Q: The target is the PH domain of Sin1, a subunit of target of rapamycin complex 2 in Schizosaccharomyces pombe.

Target sequence: TYQEFLVWKRQPVSFMGRHERLLAIDGEYVHIMPSESKNIFETPKTSSIHAGSIILCKQSKKSPCNFKMIVSKNRETKRYDFEVLSALEAAIIVSRIRALMN

Starting minibinder, 88 residues: MSREEKRRIIRRILRRAAEAFRREPRPSVFIFVNRALLEDEELREALIRGLRELVERGARLVVRLKLPDGRVQPIRLGPDNLDFRAFR

Here is the predicted structure of the unmutated complex.
């Protein structure tokens, strides 16, 4: 079932800020793409992550509006750190992604 | 926005969607469209024709259609769903 969420991708260096993204769950994929509204007539550059390559997805206990996702593909790992507007939304996203991982 | 500019936008959308479709693996291709682009019948039908061709070649598409009130209506298109009524 298609579902999309507004998330903010955190950067390891604070002066880089955080970047607003659209996180979409559709079929067996999690898609990360720009949410930028000024480009409303386009095919956005999308990172599409097959659920089989996700090795961890977890909500932060100390900062419940945050969650992380760790992806392993082609012998490389990549970590995504996301922030959302509420702890409930973070829990929903993590639950949906974990369901796809099984 | 002029009609010529809208035509260029539609061509760019379709070109980039075709490029994304060629990648491996082939996940859904996302397309952002404001409903205002679809008010011109000629331009609307040109976009529909191009998207239909991609789906017939095996693409799965998610069109994020932005409505006048600012909400987004996601329209999934694939081999078992070629319903373009939301575009019209």

How does this design sit?

A: All structures and outcomes here are predictions from scoring modelled interfaces, not measurements. The binder's first strand pairs with a target loop, F32 and N34 making backbone hydrogen bonds to target E42 and I40. Its first two helices gather around target F41, while binder F30 lies against target Y2, A24, H31, M33 and P44. Binder R64 and R76 form salt bridges with target E4 and D26.

Q: What do P27Y and S28N do in the first round?

A: The design ranks far lower than the start, which is kept. In the original binder loop, P27 rests against target Y29 and S48, and S28 grazes target D26 and H31. The variant cannot be placed reliably, so its contacts offer no explanation.

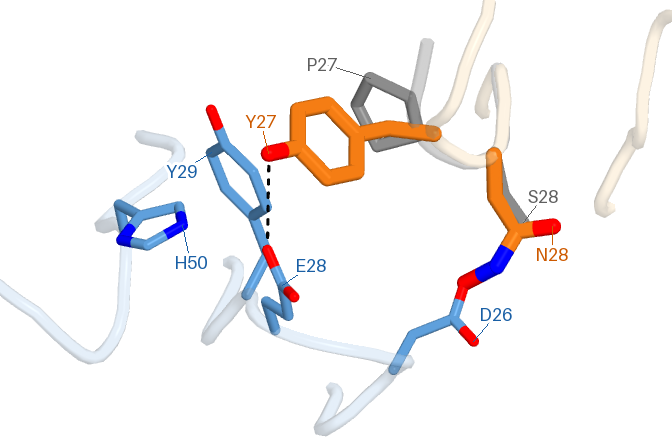
P27Y and S28N near target D26, E28, Y29 and H50, with the old binder laid onto the new pose, old side chains gray, new ones orange and target residues blue. In every panel, a dashed line is a polar contact in that particular model; the text goes by what most predictions agree on, which may be fewer bonds.

Q: And I9Q with I10L, in the first helix?

A: The pair scores slightly above the start and becomes the running best. Position 9 still touches target F41, and L10 now reaches it too. Leucine's different branching may suit the ring, though neither edit is tested alone.

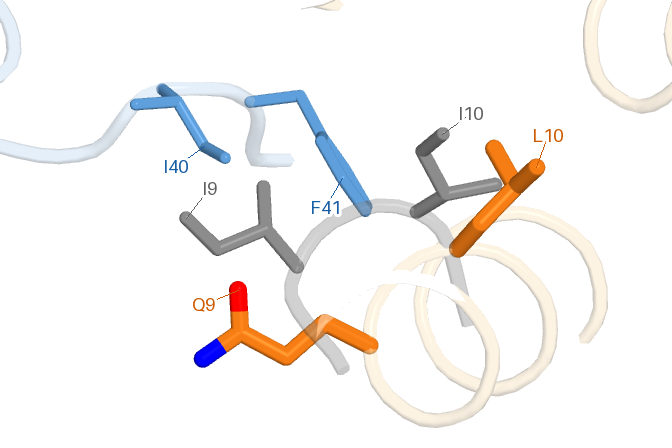
I9Q and I10L beside target I40 and F41.

Q: What about V62H, in the second strand?

A: It ranks lower and is dropped. Histidine keeps valine's contact with target Y2 and adds a hydrogen bond to target D26, but binder P74 loses touch with Y2. Nonpolar packing may matter more here than an added polar bond.

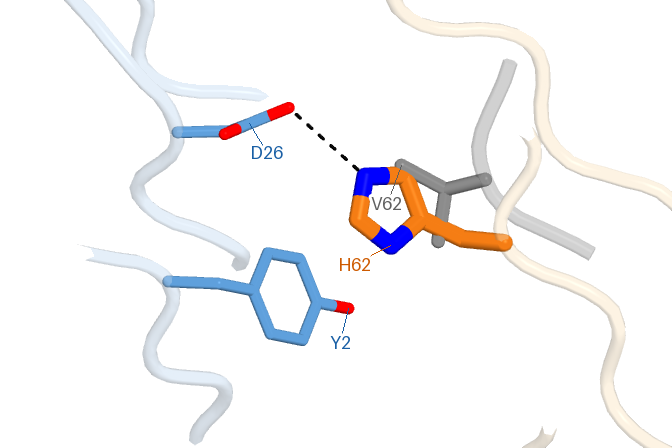
V62H with target Y2 and D26.

Q: How do K66R and P74V fare, in the second and third strands?

A: They rank about level with the running best, which stands. R66 only brushes target S35 and E36, where lysine had no steady partner. V74 keeps proline's contact with target Y2 but not with E4.

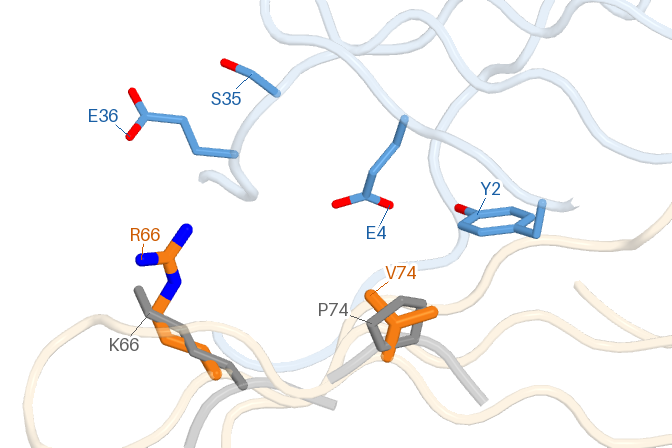
P74V and K66R near target Y2, E4, S35 and E36.

Q: And F32Y, in the first strand?

A: It ranks slightly higher and is carried forward. The ring still lies among target M33, E36, S37, E42 and P44, and the backbone pairing holds. The added hydroxyl bonds to the backbone of target P34, which plausibly explains the small gain.

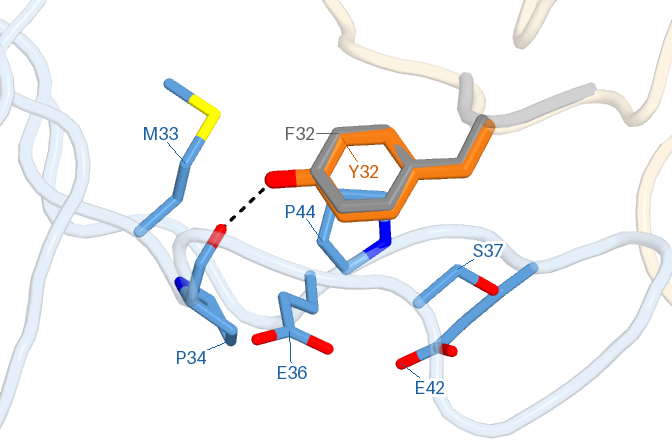
F32Y among target M33, P34, E36, S37, E42 and P44.

Q: What comes of I13A in the first helix with N34R in the first strand?

A: This design scores far above the running best and replaces it. Both positions keep their target partners: F41, E42 and T43 for position 13, and I40 for position 34. Binder Q9 gains hydrogen bonds to target N39 and the I40 backbone. A smaller residue at 13 might let the helix settle differently, but this round cannot divide the credit.

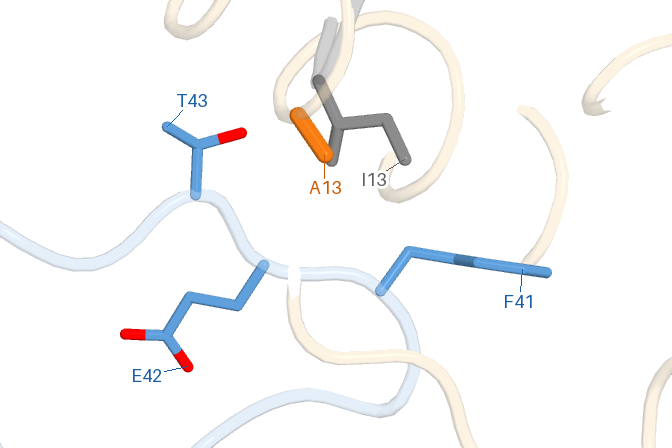
I13A against target F41, E42 and T43.

Q: What about S28L with R34Y?

A: It probably ranks lower, so neither edit stays. L28 trades serine's hydrogen bond to target D26 for packing against Y2, D26 and H31. Y34 keeps the backbone bond to target I40 and touches N39, which binder Q9 lets go. The lost polar bonds may outweigh the added packing.

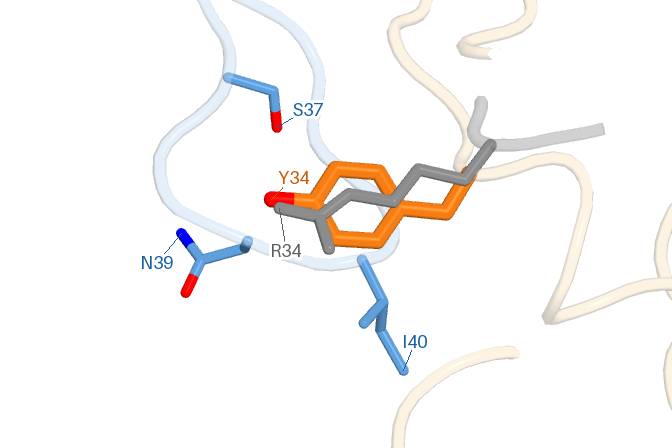
R34Y near target S37, N39 and I40.

Q: And F30I with Y32N, both in the first strand?

A: They score far below the running best and are discarded. I30 holds target H31 and M33 but loses Y2, A24 and P44. N32 keeps the backbone pairing but loses target M33, P34, E36 and S37. Together, the rings appear to cover a surface that smaller side chains cannot.

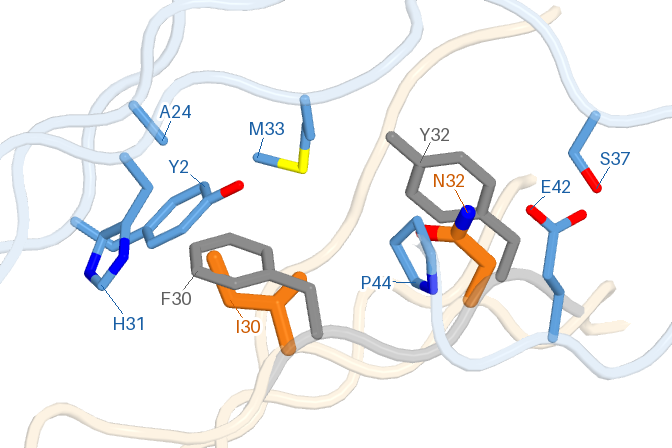
Y32N and F30I with target Y2, A24, H31, M33, S37, E42 and P44.

Q: How does V62A do?

A: It ranks far lower, so valine stays. Alanine hardly reaches target Y2, and binder P74 loses that ring, as it does with histidine at 62. Valine seems to supply the nonpolar bulk that holds this patch together.

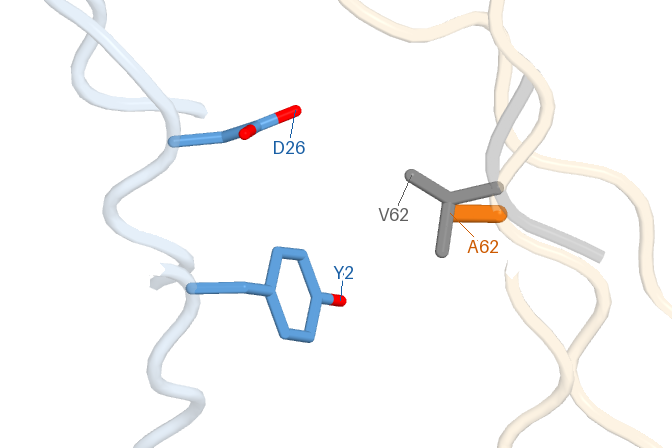
V62A near target Y2 and D26.

Q: What do L10F and R16T do in the first helix?

A: They score far below the running best and are left out. Position 10 still meets target F41, and 16 still meets target T43, so the contacts do not explain the drop.

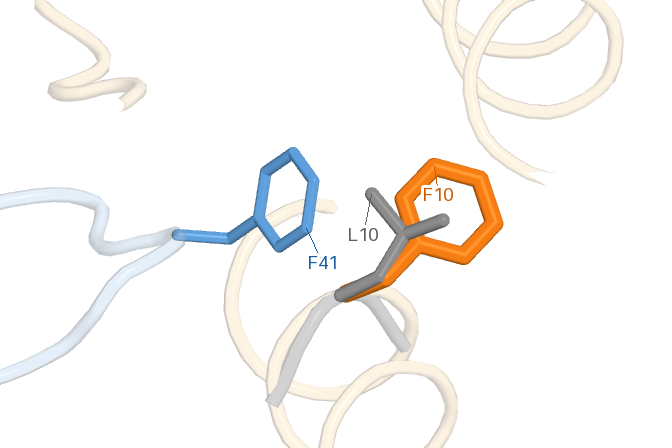
L10F beside target F41.

Q: And K6M in that helix, with P27Q in the loop?

A: The rank is about unchanged, and neither is kept. Methionine touches target I40 as lysine does. Q27 stays against target Y29 and replaces proline's packing against S48 with a hydrogen bond, so proline appears dispensable.

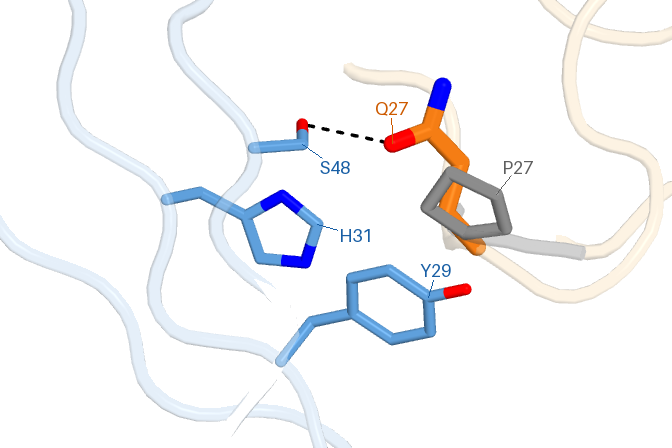
P27Q with target Y29, H31 and S48.

Q: What about V33A in the first strand and L37A in the second helix?

A: The pair ranks higher and becomes the running best. A33 stays on target F41, and position 37 switches from target I40 to F41. Binder Q9 and L38 also gain contact with that ring, suggesting that trimming these side chains lets it nestle further in.

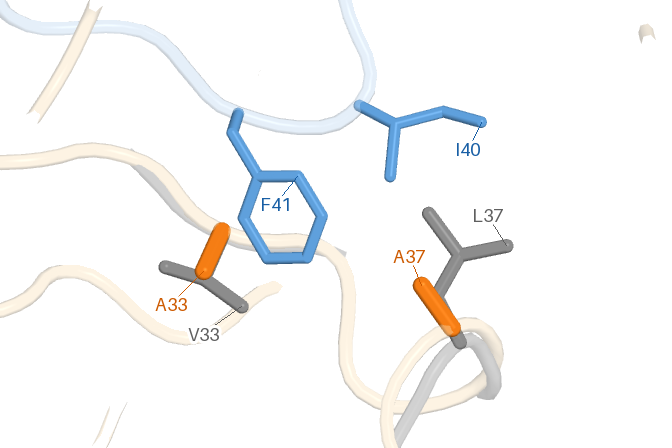
V33A and L37A around target I40 and F41.

Q: How do Q9A and R34N compare?

A: They score about level and are not adopted. A9 keeps touching target F41 but gives up glutamine's hydrogen bonds. N34 loses the bond to the target K38 backbone while still pairing with I40. The lost bonds seem to add little, which hints that I13A matters more than N34R in their shared round.

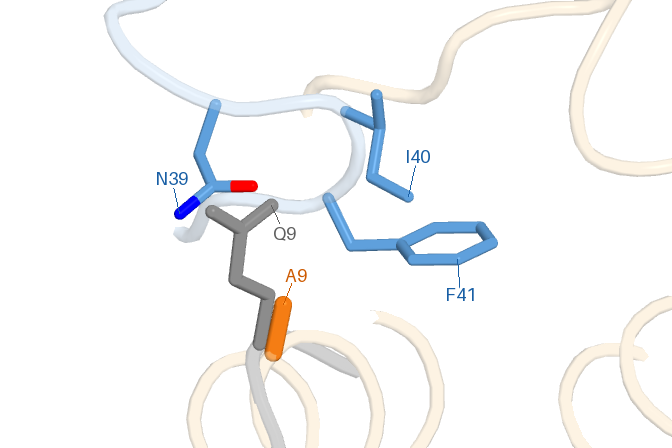
Q9A near target N39, I40 and F41.

Q: And A13L with Y32F?

A: The design ranks alongside the running best, which stands. L13 keeps alanine's contacts with target F41, E42 and T43, while F32 loses the hydrogen bond to target P34. Binder R12 gains a salt bridge to target E42. Since leucine is tolerated, small size alone is unlikely to explain any benefit of I13A.

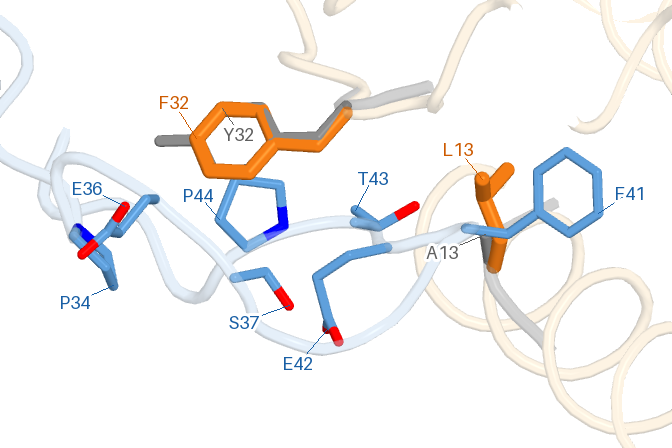
Y32F and A13L with target P34, E36, S37, F41, E42, T43 and P44.

Q: What do R26G in the loop and L47F in the third helix do?

A: They score about the same as the running best, and neither is carried forward. Without a side chain, G26 keeps only a trace of arginine's contact with target Y29. F47 settles against target F41, which leucine merely skims. The two changes may offset each other, or both may matter little.

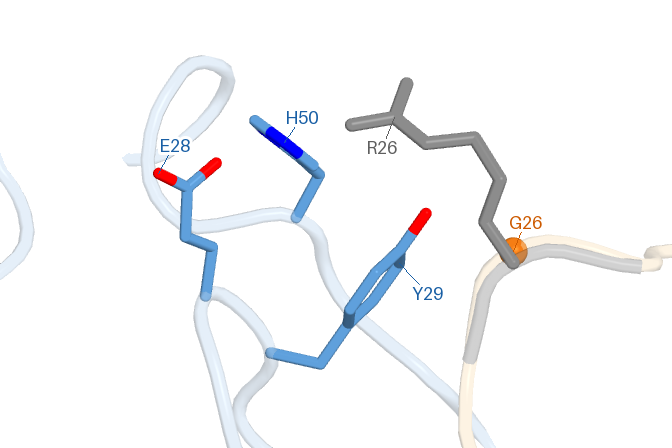
R26G near target E28, Y29 and H50.

Q: What happens with K6F and Y32W?

A: They rank lower and are dropped. F6 still touches target I40. W32 covers much the same surface as tyrosine without the bond to target P34, and binder S28 loses its bond to target D26. Phenylalanine also lacks the P34 bond, so tryptophan's bulk or the edit at 6 is a likelier cause.

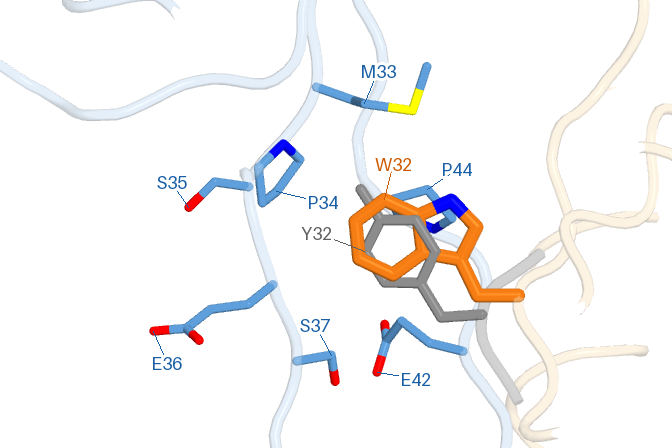
Y32W among target M33, P34, S35, E36, S37, E42 and P44.

Q: And Q9V alone?

A: It scores about the same, and glutamine stays. Valine lies against target N39 and F41 without glutamine's hydrogen bonds, further evidence that these contribute little.

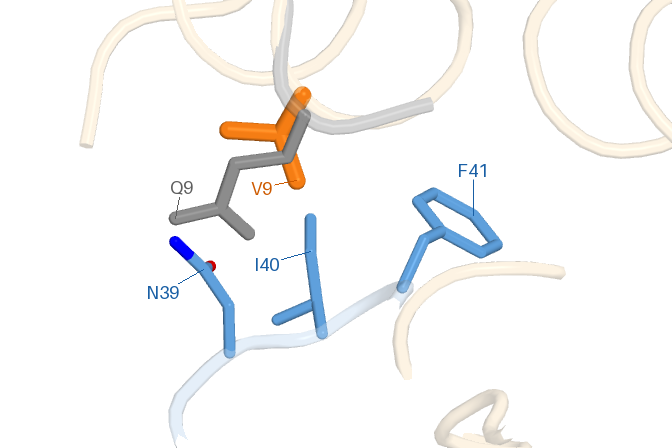
Q9V beside target N39, I40 and F41.

Q: What about Y32F with R34N?

A: The rank hardly moves, so the running best is retained. The bonds to the backbones of target P34 and K38 go, but the ring packing and the pairing with target E42 and I40 persist. Those seem to be the main job of these positions.

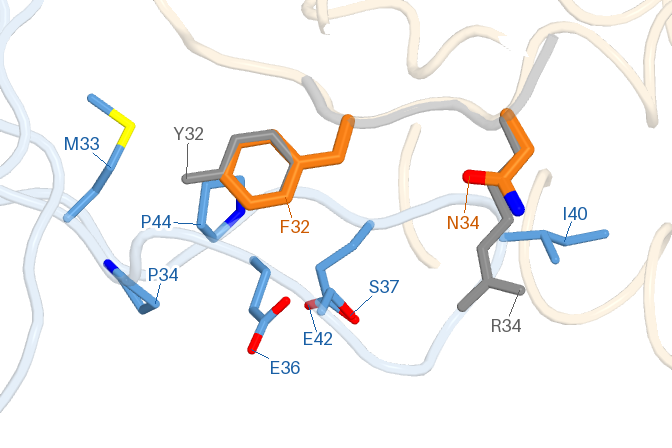
Y32F and R34N with target M33, P34, E36, S37, I40, E42 and P44.

Q: How do S28N and A37V fare?

A: They score about even with the running best and are not kept. N28 bonds to target D26 as serine does, and V37 touches target I40 as well as F41. That tolerance casts suspicion on P27Y in the first round, although the surrounding design differs.

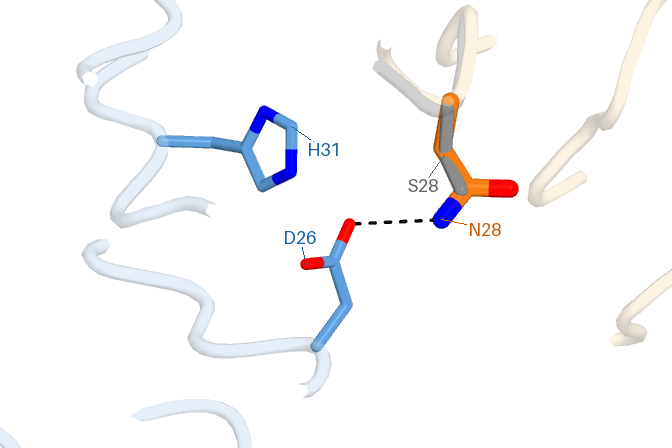
S28N with target D26 and H31.

Q: Which design ranks highest overall?

A: The one carrying I9Q, I10L, I13A, F32Y, V33A, N34R and L37A. It scores far above the start, and its interface is predicted with confidence.

Final sequence: MSREEKRRQLRRALRRAAEAFRREPRPSVFIYARRAALEDEELREALIRGLRELVERGARLVVRLKLPDGRVQPIRLGPDNLDFRAFR

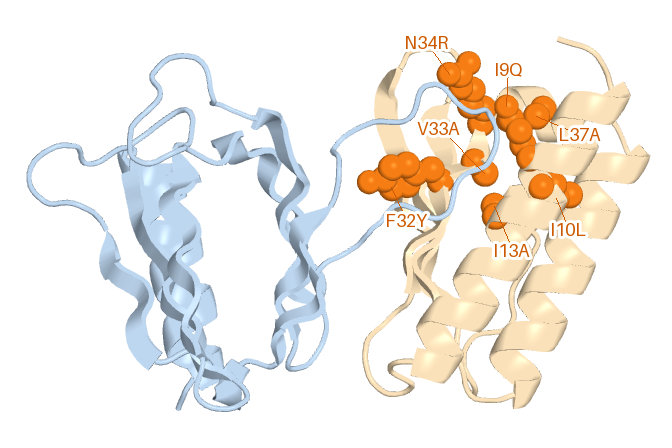
The final complex, with the target pale blue, the binder pale orange and side chains that differ from the start as orange spheres.

Q: What does this target want from a binder?

A: The predictions favor a strand whose backbone pairs with target I40 and E42, carrying phenylalanine at 30 and tyrosine or phenylalanine at 32 over target M33 and P44. They favor a roomy nonpolar pocket for target F41, lined by binder L10, A13, A33, A37 and L38. Valine at 62, against target Y2, is the clearest individual preference. A small polar residue at 28 can bond to target D26, while binder positions 9 and 34 accept several side chains. The salt bridges from binder R64 and R76 are present but never tested directly.

The predictions disfavor alanine or histidine at 62 and removing the rings at 30 and 32 together. Designs with new or larger aromatic rings at 6, 10, 27 or 32, and probably 34, also rank lower, though each such edit comes with a partner that may share the blame. Overall, well-fitted packing appears to count for more than extra hydrogen bonds.